Side-chain changes in a minibinder against a Bacteroidales DUF697 protein

The target, a DUF697 domain-containing protein from Bacteroidales: MSELNHLLHAAYELVQALDKMTDDSLPQEIADVVKLHAKLAVGSAWVPVPGADVAAGAVNIWTMYLRINGKIGMKLGESVLKTIASAVATNLASYAAVLAVGGALKFIPGIGSIGGAVVMSGALYAVTLASGYVYLRALTALLRKGGVVDGSKLKESVDDFMNNNRSEIKNFINAAKKDYKKEKN

The starting binder, 71 residues long: MSKKTKIVLNKILKELDEFEEDYNEYDKRIDNGEKDDDTKDLARKLKKSFKKLMGYMYILAKLLKFDEKQQ

Predicted starting complex, target first:
Amino acid sequence: MSELNHLLHAAYELVQALDKMTDDSLPQEIADVVKLHAKLAVGSAWVPVPGADVAAGAVNIWTMYLRINGKIGMKLGESVLKTIASAVATNLASYAAVLAVGGALKFIPGIGSIGGAVVMSGALYAVTLASGYVYLRALTALLRKGGVVDGSKLKESVDDFMNNNRSEIKNFINAAKKDYKKEKN
Amino acid sequence: MSKKTKIVLNKILKELDEFEEDYNEYDKRIDNGEKDDDTKDLARKLKKSFKKLMGYMYILAKLLKFDEKQQ
């Protein structure tokens, strides 16, 4: 609950930084994109399909960033966002004790219990949710510095945010894993 | 990015938009306590859409690796 509120607040801050507050629904629309992709990451952990780890990893995060940018009307190159998504996935995987392989996040083979599968699903949920949070915070920070938004500057802002806010990101991920265990339904 | 890779990416983005719409309707029905046949049909549609998405994402990942090898 508090992490979803932090995500919505980050979306609010971004919309404010874009001077788009006249669209009252936009912050929630952005947060909803992130929440859906976090749920997709969970679903991929339960589907016995080759490449499910790819869908739960950097490709899922990449398409999340593309859809966020679609909501806010920002046009950045698809390849640059793929690079950013891969960097975020790689960096955040260590916080959640998941394996990042070739830009994909996957469960380590041999978790033999339903309890183990739930823990790994929570890790994928949390990493994906945090990946959206990091992106919103880094983009807001770049906009508030008054710089021109381009792919190189955004990559730098994302890297800087992850390097300078490691404890905050770790706390976000741990709280999101706890919130996942309280899943509605 | 190759032409085929872009086509698959666009299919994923379109399917994600449709999945989100269907998921929001399903979530609303569940919150309202609906368990009728229409809600069950929507759940089946979501499962099919999800499997399609995973297949497309798998294909996209393979196409991205192939594009890298063609440099």

The binder lays two helices against a largely helical site. The first meets target L36, H37, T63, L66 and R67, and the second runs past target L40, G43, A55, V59 and K82. All structures and binding changes here are computed, and none has been checked by measurement. Each mutant is compared with the parent sequence, the best design up to that point.

What does F19->Y/D31->K/L64->V do? It is expected to help, and becomes the parent sequence. Y19 keeps target L36 but releases L40, which binder M54 picks up. The smaller V64 leaves target W62 and stays against K82, while position 31 makes no lasting contact either way. No single substitution can take the credit.

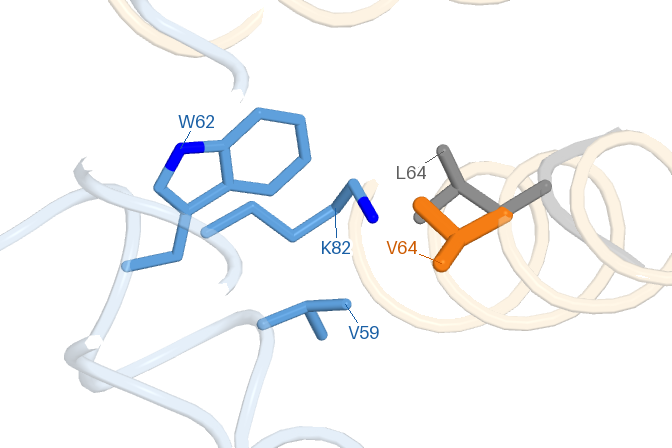
L64->V beside target V59, W62 and K82, with the old side chain gray, the new one orange and target residues blue. Only one of the repeated predictions is pictured each time, with dashes for its possible hydrogen bonds; only those that persist from model to model count as bonds in the text.

How does L9->F/F50->Y/A61->K fare? Predicted affinity is much lower. The binder shifts, and F9 loses target W62 and E78. Y50 hydrogen-bonds to the target backbone at L40 and G43, but salt bridges to target E78 and K71 disappear. Three larger side chains may be more than the original fit can accommodate.

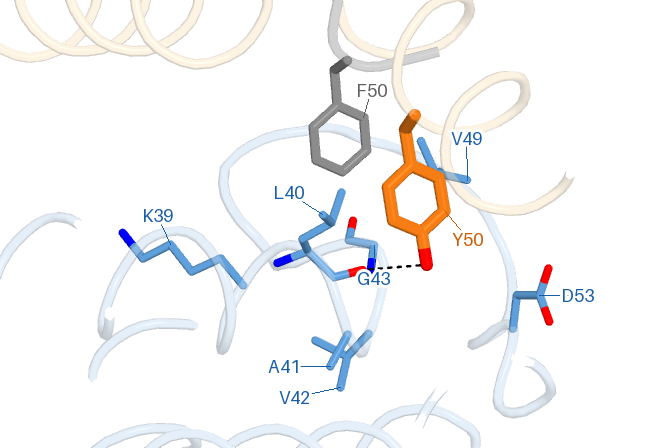
F50->Y with target residues including L40, G43 and V49.

What about E20->M/F50->L? The calculation strongly disfavors it. M20 trades salt bridges with target R67 and K71 for packing on D32, V33 and L36. L50 only grazes target L40, where phenylalanine covered both L40 and G43. Either loss could be responsible.

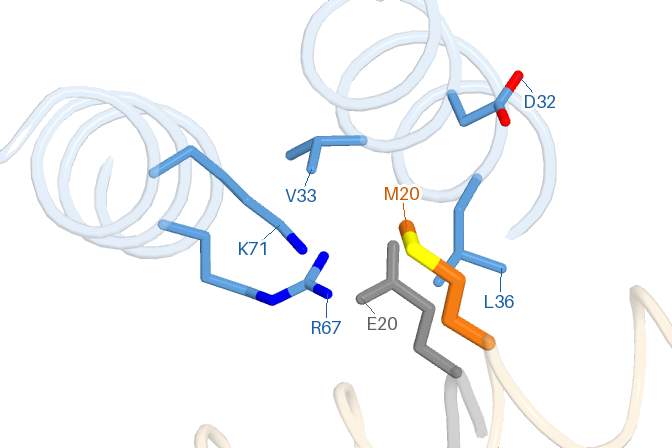
E20->M among target D32, V33, L36, R67 and K71.

Does M57->L/Y58->T change anything? It is predicted to be neutral, so the parent sequence stays. L57 exchanges target V59 and T63 for L40, and T58 touches target V49 instead of P50 and G51. The old and new packing seem roughly equivalent.

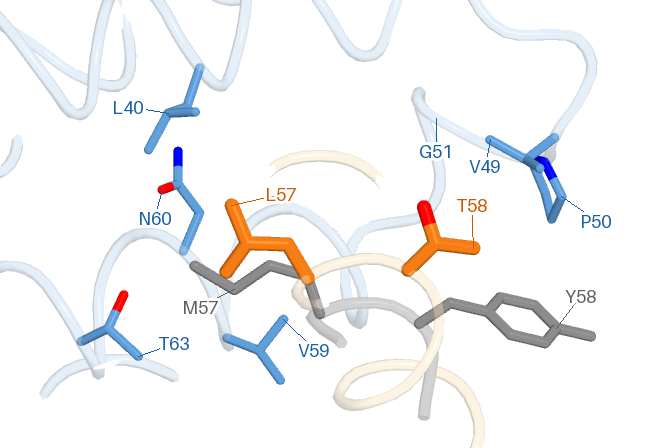
M57->L/Y58->T near target L40, V49, P50, V59 and T63.

And F50->M/E68->D? Predicted affinity hardly moves, and neither substitution is kept. M50 loses target G43 but still packs on L40, perhaps because its flexible chain reaches where branched leucine could not. Position 68 only brushes target K82 with either acid.

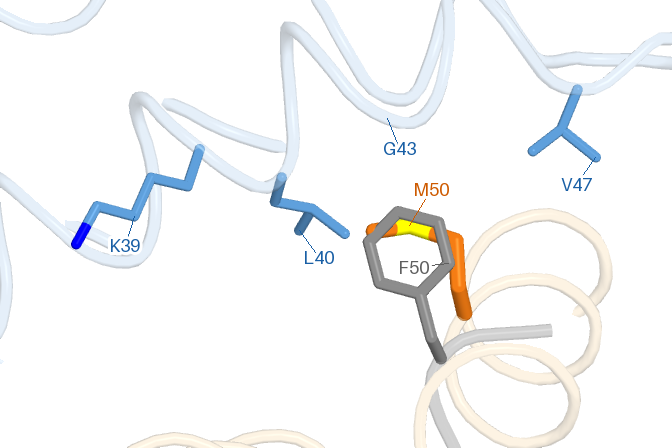
F50->M beside target K39, L40, G43 and V47.

What happens with L53->F/V64->L? It is expected to hurt. F53 settles on target L40 and L64 regains W62, but binder M54 loses L40, L16 loses target H37, and the salt bridge from binder K6 to target E78 breaks. The added bulk may displace more useful contacts.

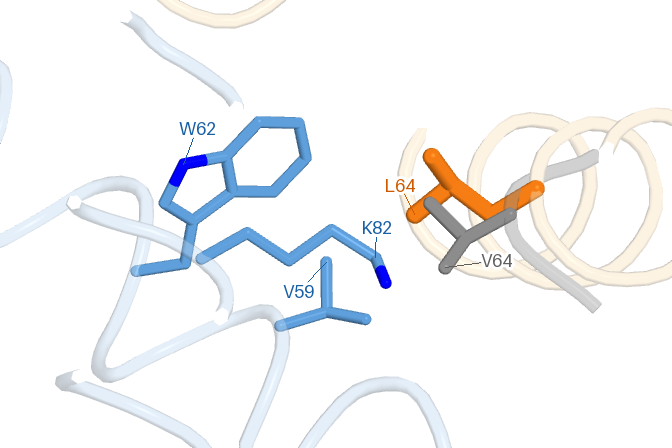
V64->L with target V59, W62 and K82.

How is I12->L/G55->S received? The calculation favors it, making it the new parent sequence. L12 packs on target T63, which isoleucine scarcely reached, and binder L16 joins it there. S55 has no steady target contact, though replacing glycine could stabilize the helix.

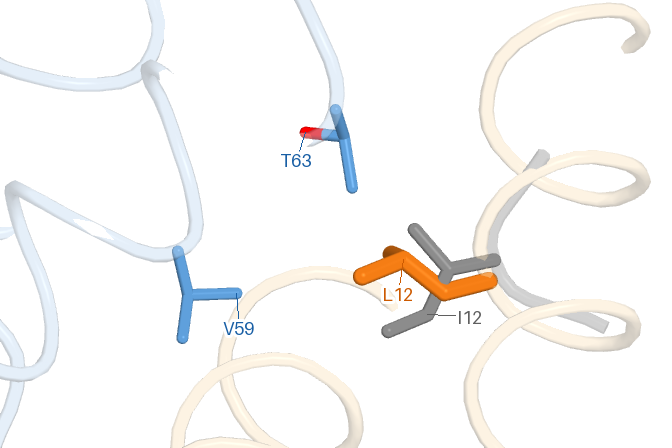
I12->L next to target V59 and T63.

What follows from L9->Y/D17->E? It is predicted to diminish binding sharply. The binder moves, and Y9 lies on target R67, away from leucine's partners W62, L66 and E78. E17 keeps aspartate's charge but loses its salt bridge to R67, so matching charge alone does not preserve that pairing.

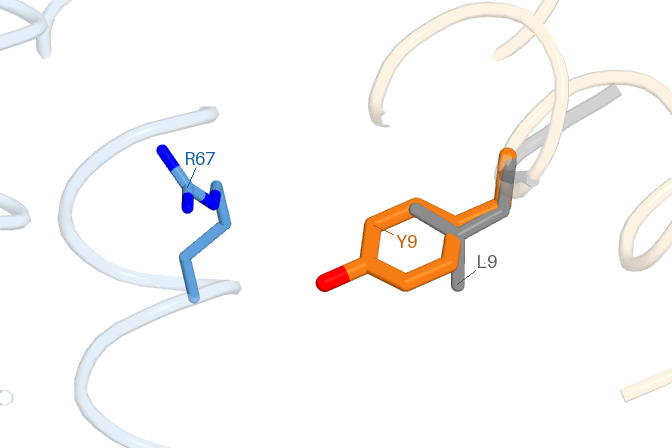
L9->Y near target R67, with the old binder laid onto the new pose.

What is the effect of L12->G/D17->Y? It is predicted to be highly deleterious. G12 has no side chain to offer target T63 and probably loosens the helix. Y17 rests against target R67 but cannot form the salt bridge that aspartate made.

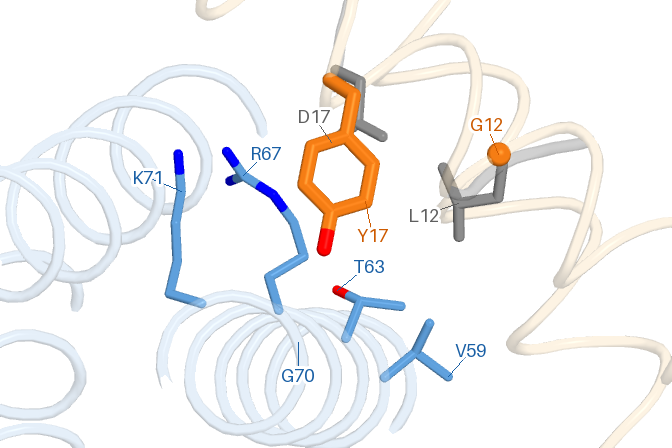
L12->G/D17->Y with target residues including T63 and R67.

Where does Y58->N/E68->L land? Little change in binding is expected, and the parent sequence stands. N58 gives up most of tyrosine's contact with target V49 and P50. L68 swaps a salt bridge to target K82 for packing on V54. Both positions look tolerant.

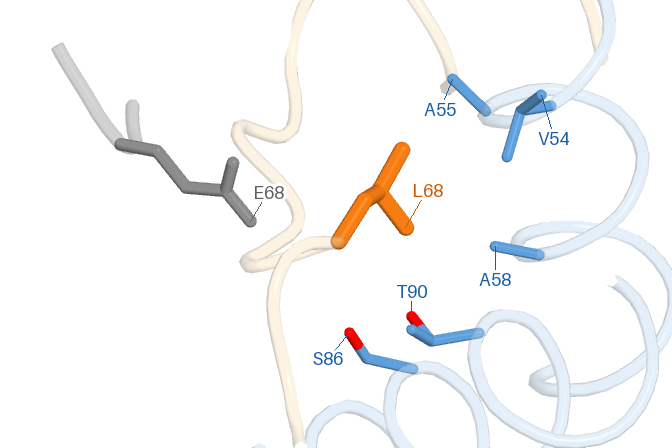
E68->L near target V54, A55 and A58, with the old binder laid onto the new pose.

What comes of E20->N/M57->N? It is predicted to boost binding, and both substitutions carry forward. N20 replaces the salt bridge to target R67 with a hydrogen bond and adds another to the backbone of target D32, a plausible benefit of an amide that both donates and accepts. N57 moves from target V59 and N60 to L40. Binder L16 gains target L36 and a backbone hydrogen bond to R67, although it and L12 leave T63.

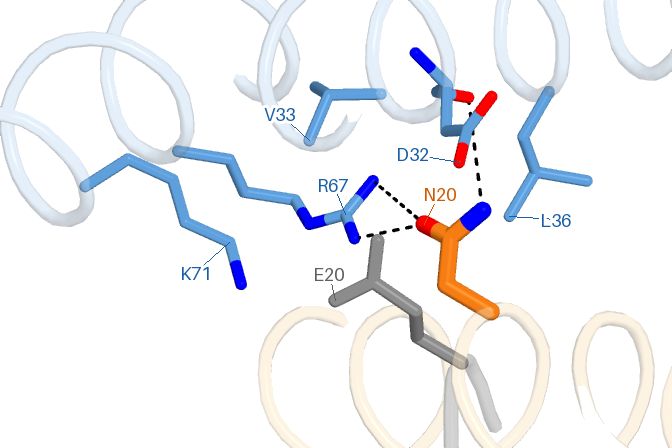
E20->N among target D32, V33, L36, R67 and K71.

How about N20->K/A61->V? Predicted affinity falls steeply, and no reliable binding arrangement emerges. Lysine would put a positive charge beside target R67, and valine could crowd target A56 and V59, where alanine fits. Both explanations are conjecture.

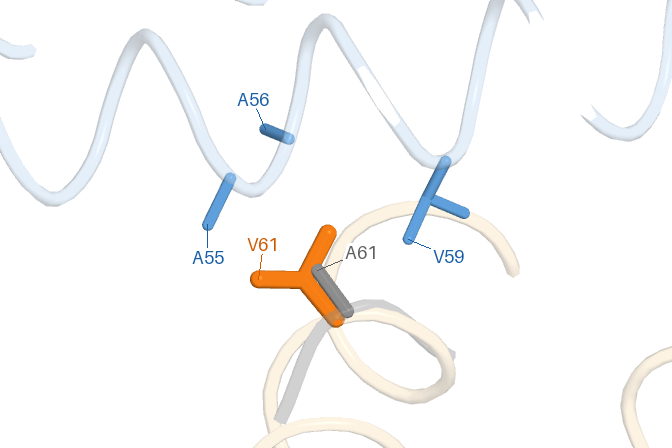
A61->V beside target A55, A56 and V59, with the mutant laid onto the earlier design's pose.

What does the calculation make of L9->Y/L16->P? It strongly disfavors the pair and cannot place the binder with confidence. Proline probably distorts the first helix where L16 meets target L36, H37 and R67, while tyrosine may fit poorly against target W62 and L66.

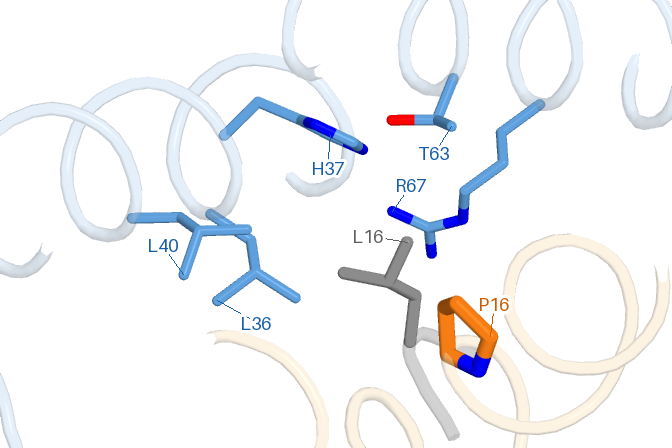
L16->P near target L36, H37 and R67, with the mutant laid onto the earlier design's pose.

How does L13->Y/L16->V/K47->I turn out? It is expected to hurt badly, and the modelled complex is uncertain. Tyrosine may be too large for the spot L13 fills against target T63, L66 and R67, and valine too short to reach target L36 and H37. K47 had no regular target contact to lose.

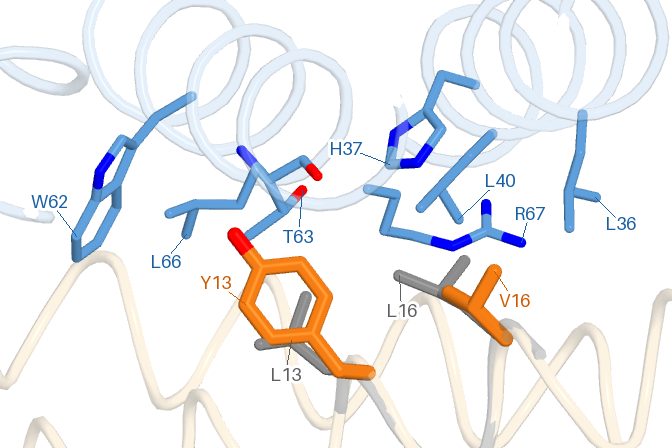
L13->Y/L16->V near target L36, H37, L66 and R67, with the mutant laid onto the earlier design's pose.

What results from L16->F/L46->H/K47->R? Predicted affinity is lower. F16 keeps leucine's packing partners and adds target L40, but its backbone hydrogen bond to R67 goes. So do the links from binder D17 to target R67 and from N20 to target D32, suggesting that the ring nudges its neighbors aside. Positions 46 and 47 remain off the interface.

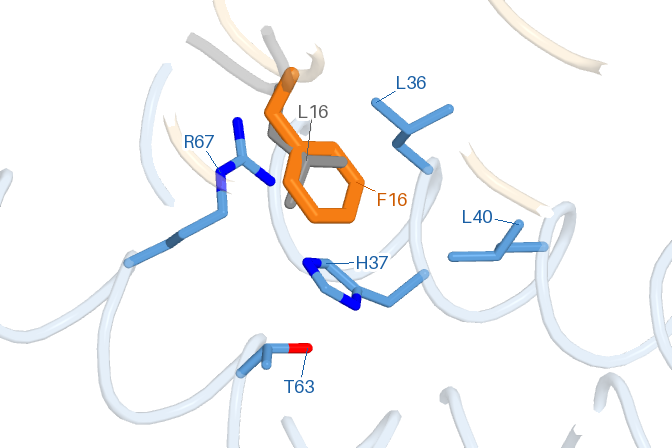
L16->F among target L36, H37, L40, T63 and R67.

And L16->I/N57->L? A large drop in binding is predicted. I16 retains only packing on target R67, L57 moves from target L40 to N60, and binder N20 loses its hydrogen bonds. Leucine at 57 was tolerated in an earlier background, which casts suspicion on isoleucine's different branching without proving it responsible.

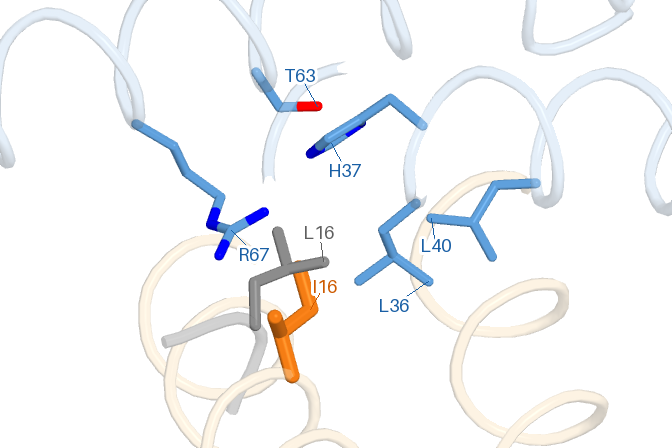
L16->I with target L36, H37, L40, T63 and R67.

What does L16->M/F50->Q bring? It is predicted to be very deleterious, with no dependable placement on the target. Methionine may not reproduce leucine's fit at target L36 and H37, and polar glutamine seems a poor replacement for the ring against target K39 and L40.

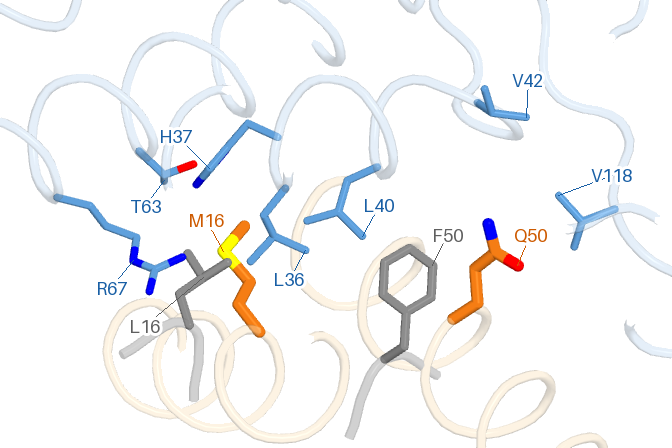
L16->M/F50->Q near target L36, H37, L40 and R67, with the mutant laid onto the earlier design's pose.

The best design overall carries I12->L/F19->Y/E20->N/D31->K/G55->S/M57->N/L64->V. Its interface is modelled with confidence, and its predicted binding is far better than the starting binder's.

Its sequence: MSKKTKIVLNKLLKELDEYNEDYNEYDKRIKNGEKDDDTKDLARKLKKSFKKLMSYNYILAKLVKFDEKQQ

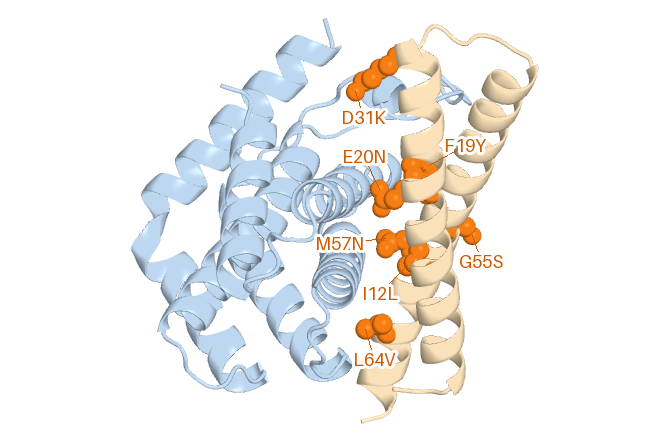
The final complex, with the target pale blue, the binder pale orange and side chains that differ from the start as orange spheres.

The predictions favor a first helix with leucines at binder positions 9, 13 and 16, covering target W62, L66, T63, H37 and L36. Target R67 is best served by a short acid at binder 17 and asparagine at 20, which also reaches the backbone of target D32. On the second helix, they favor phenylalanine or methionine at 50 against target L40, with M54 and N57 alongside, and small side chains at 61 and 64 against target V59. Positions 58 and 68 allow more freedom.

The calculations argue against aromatics at binder 9 and 13, glycine at 12, methionine or lysine at 20, and every replacement tried for L16, D17 or A61. Because the substitutions always came in groups, these preferences for individual positions remain inferences.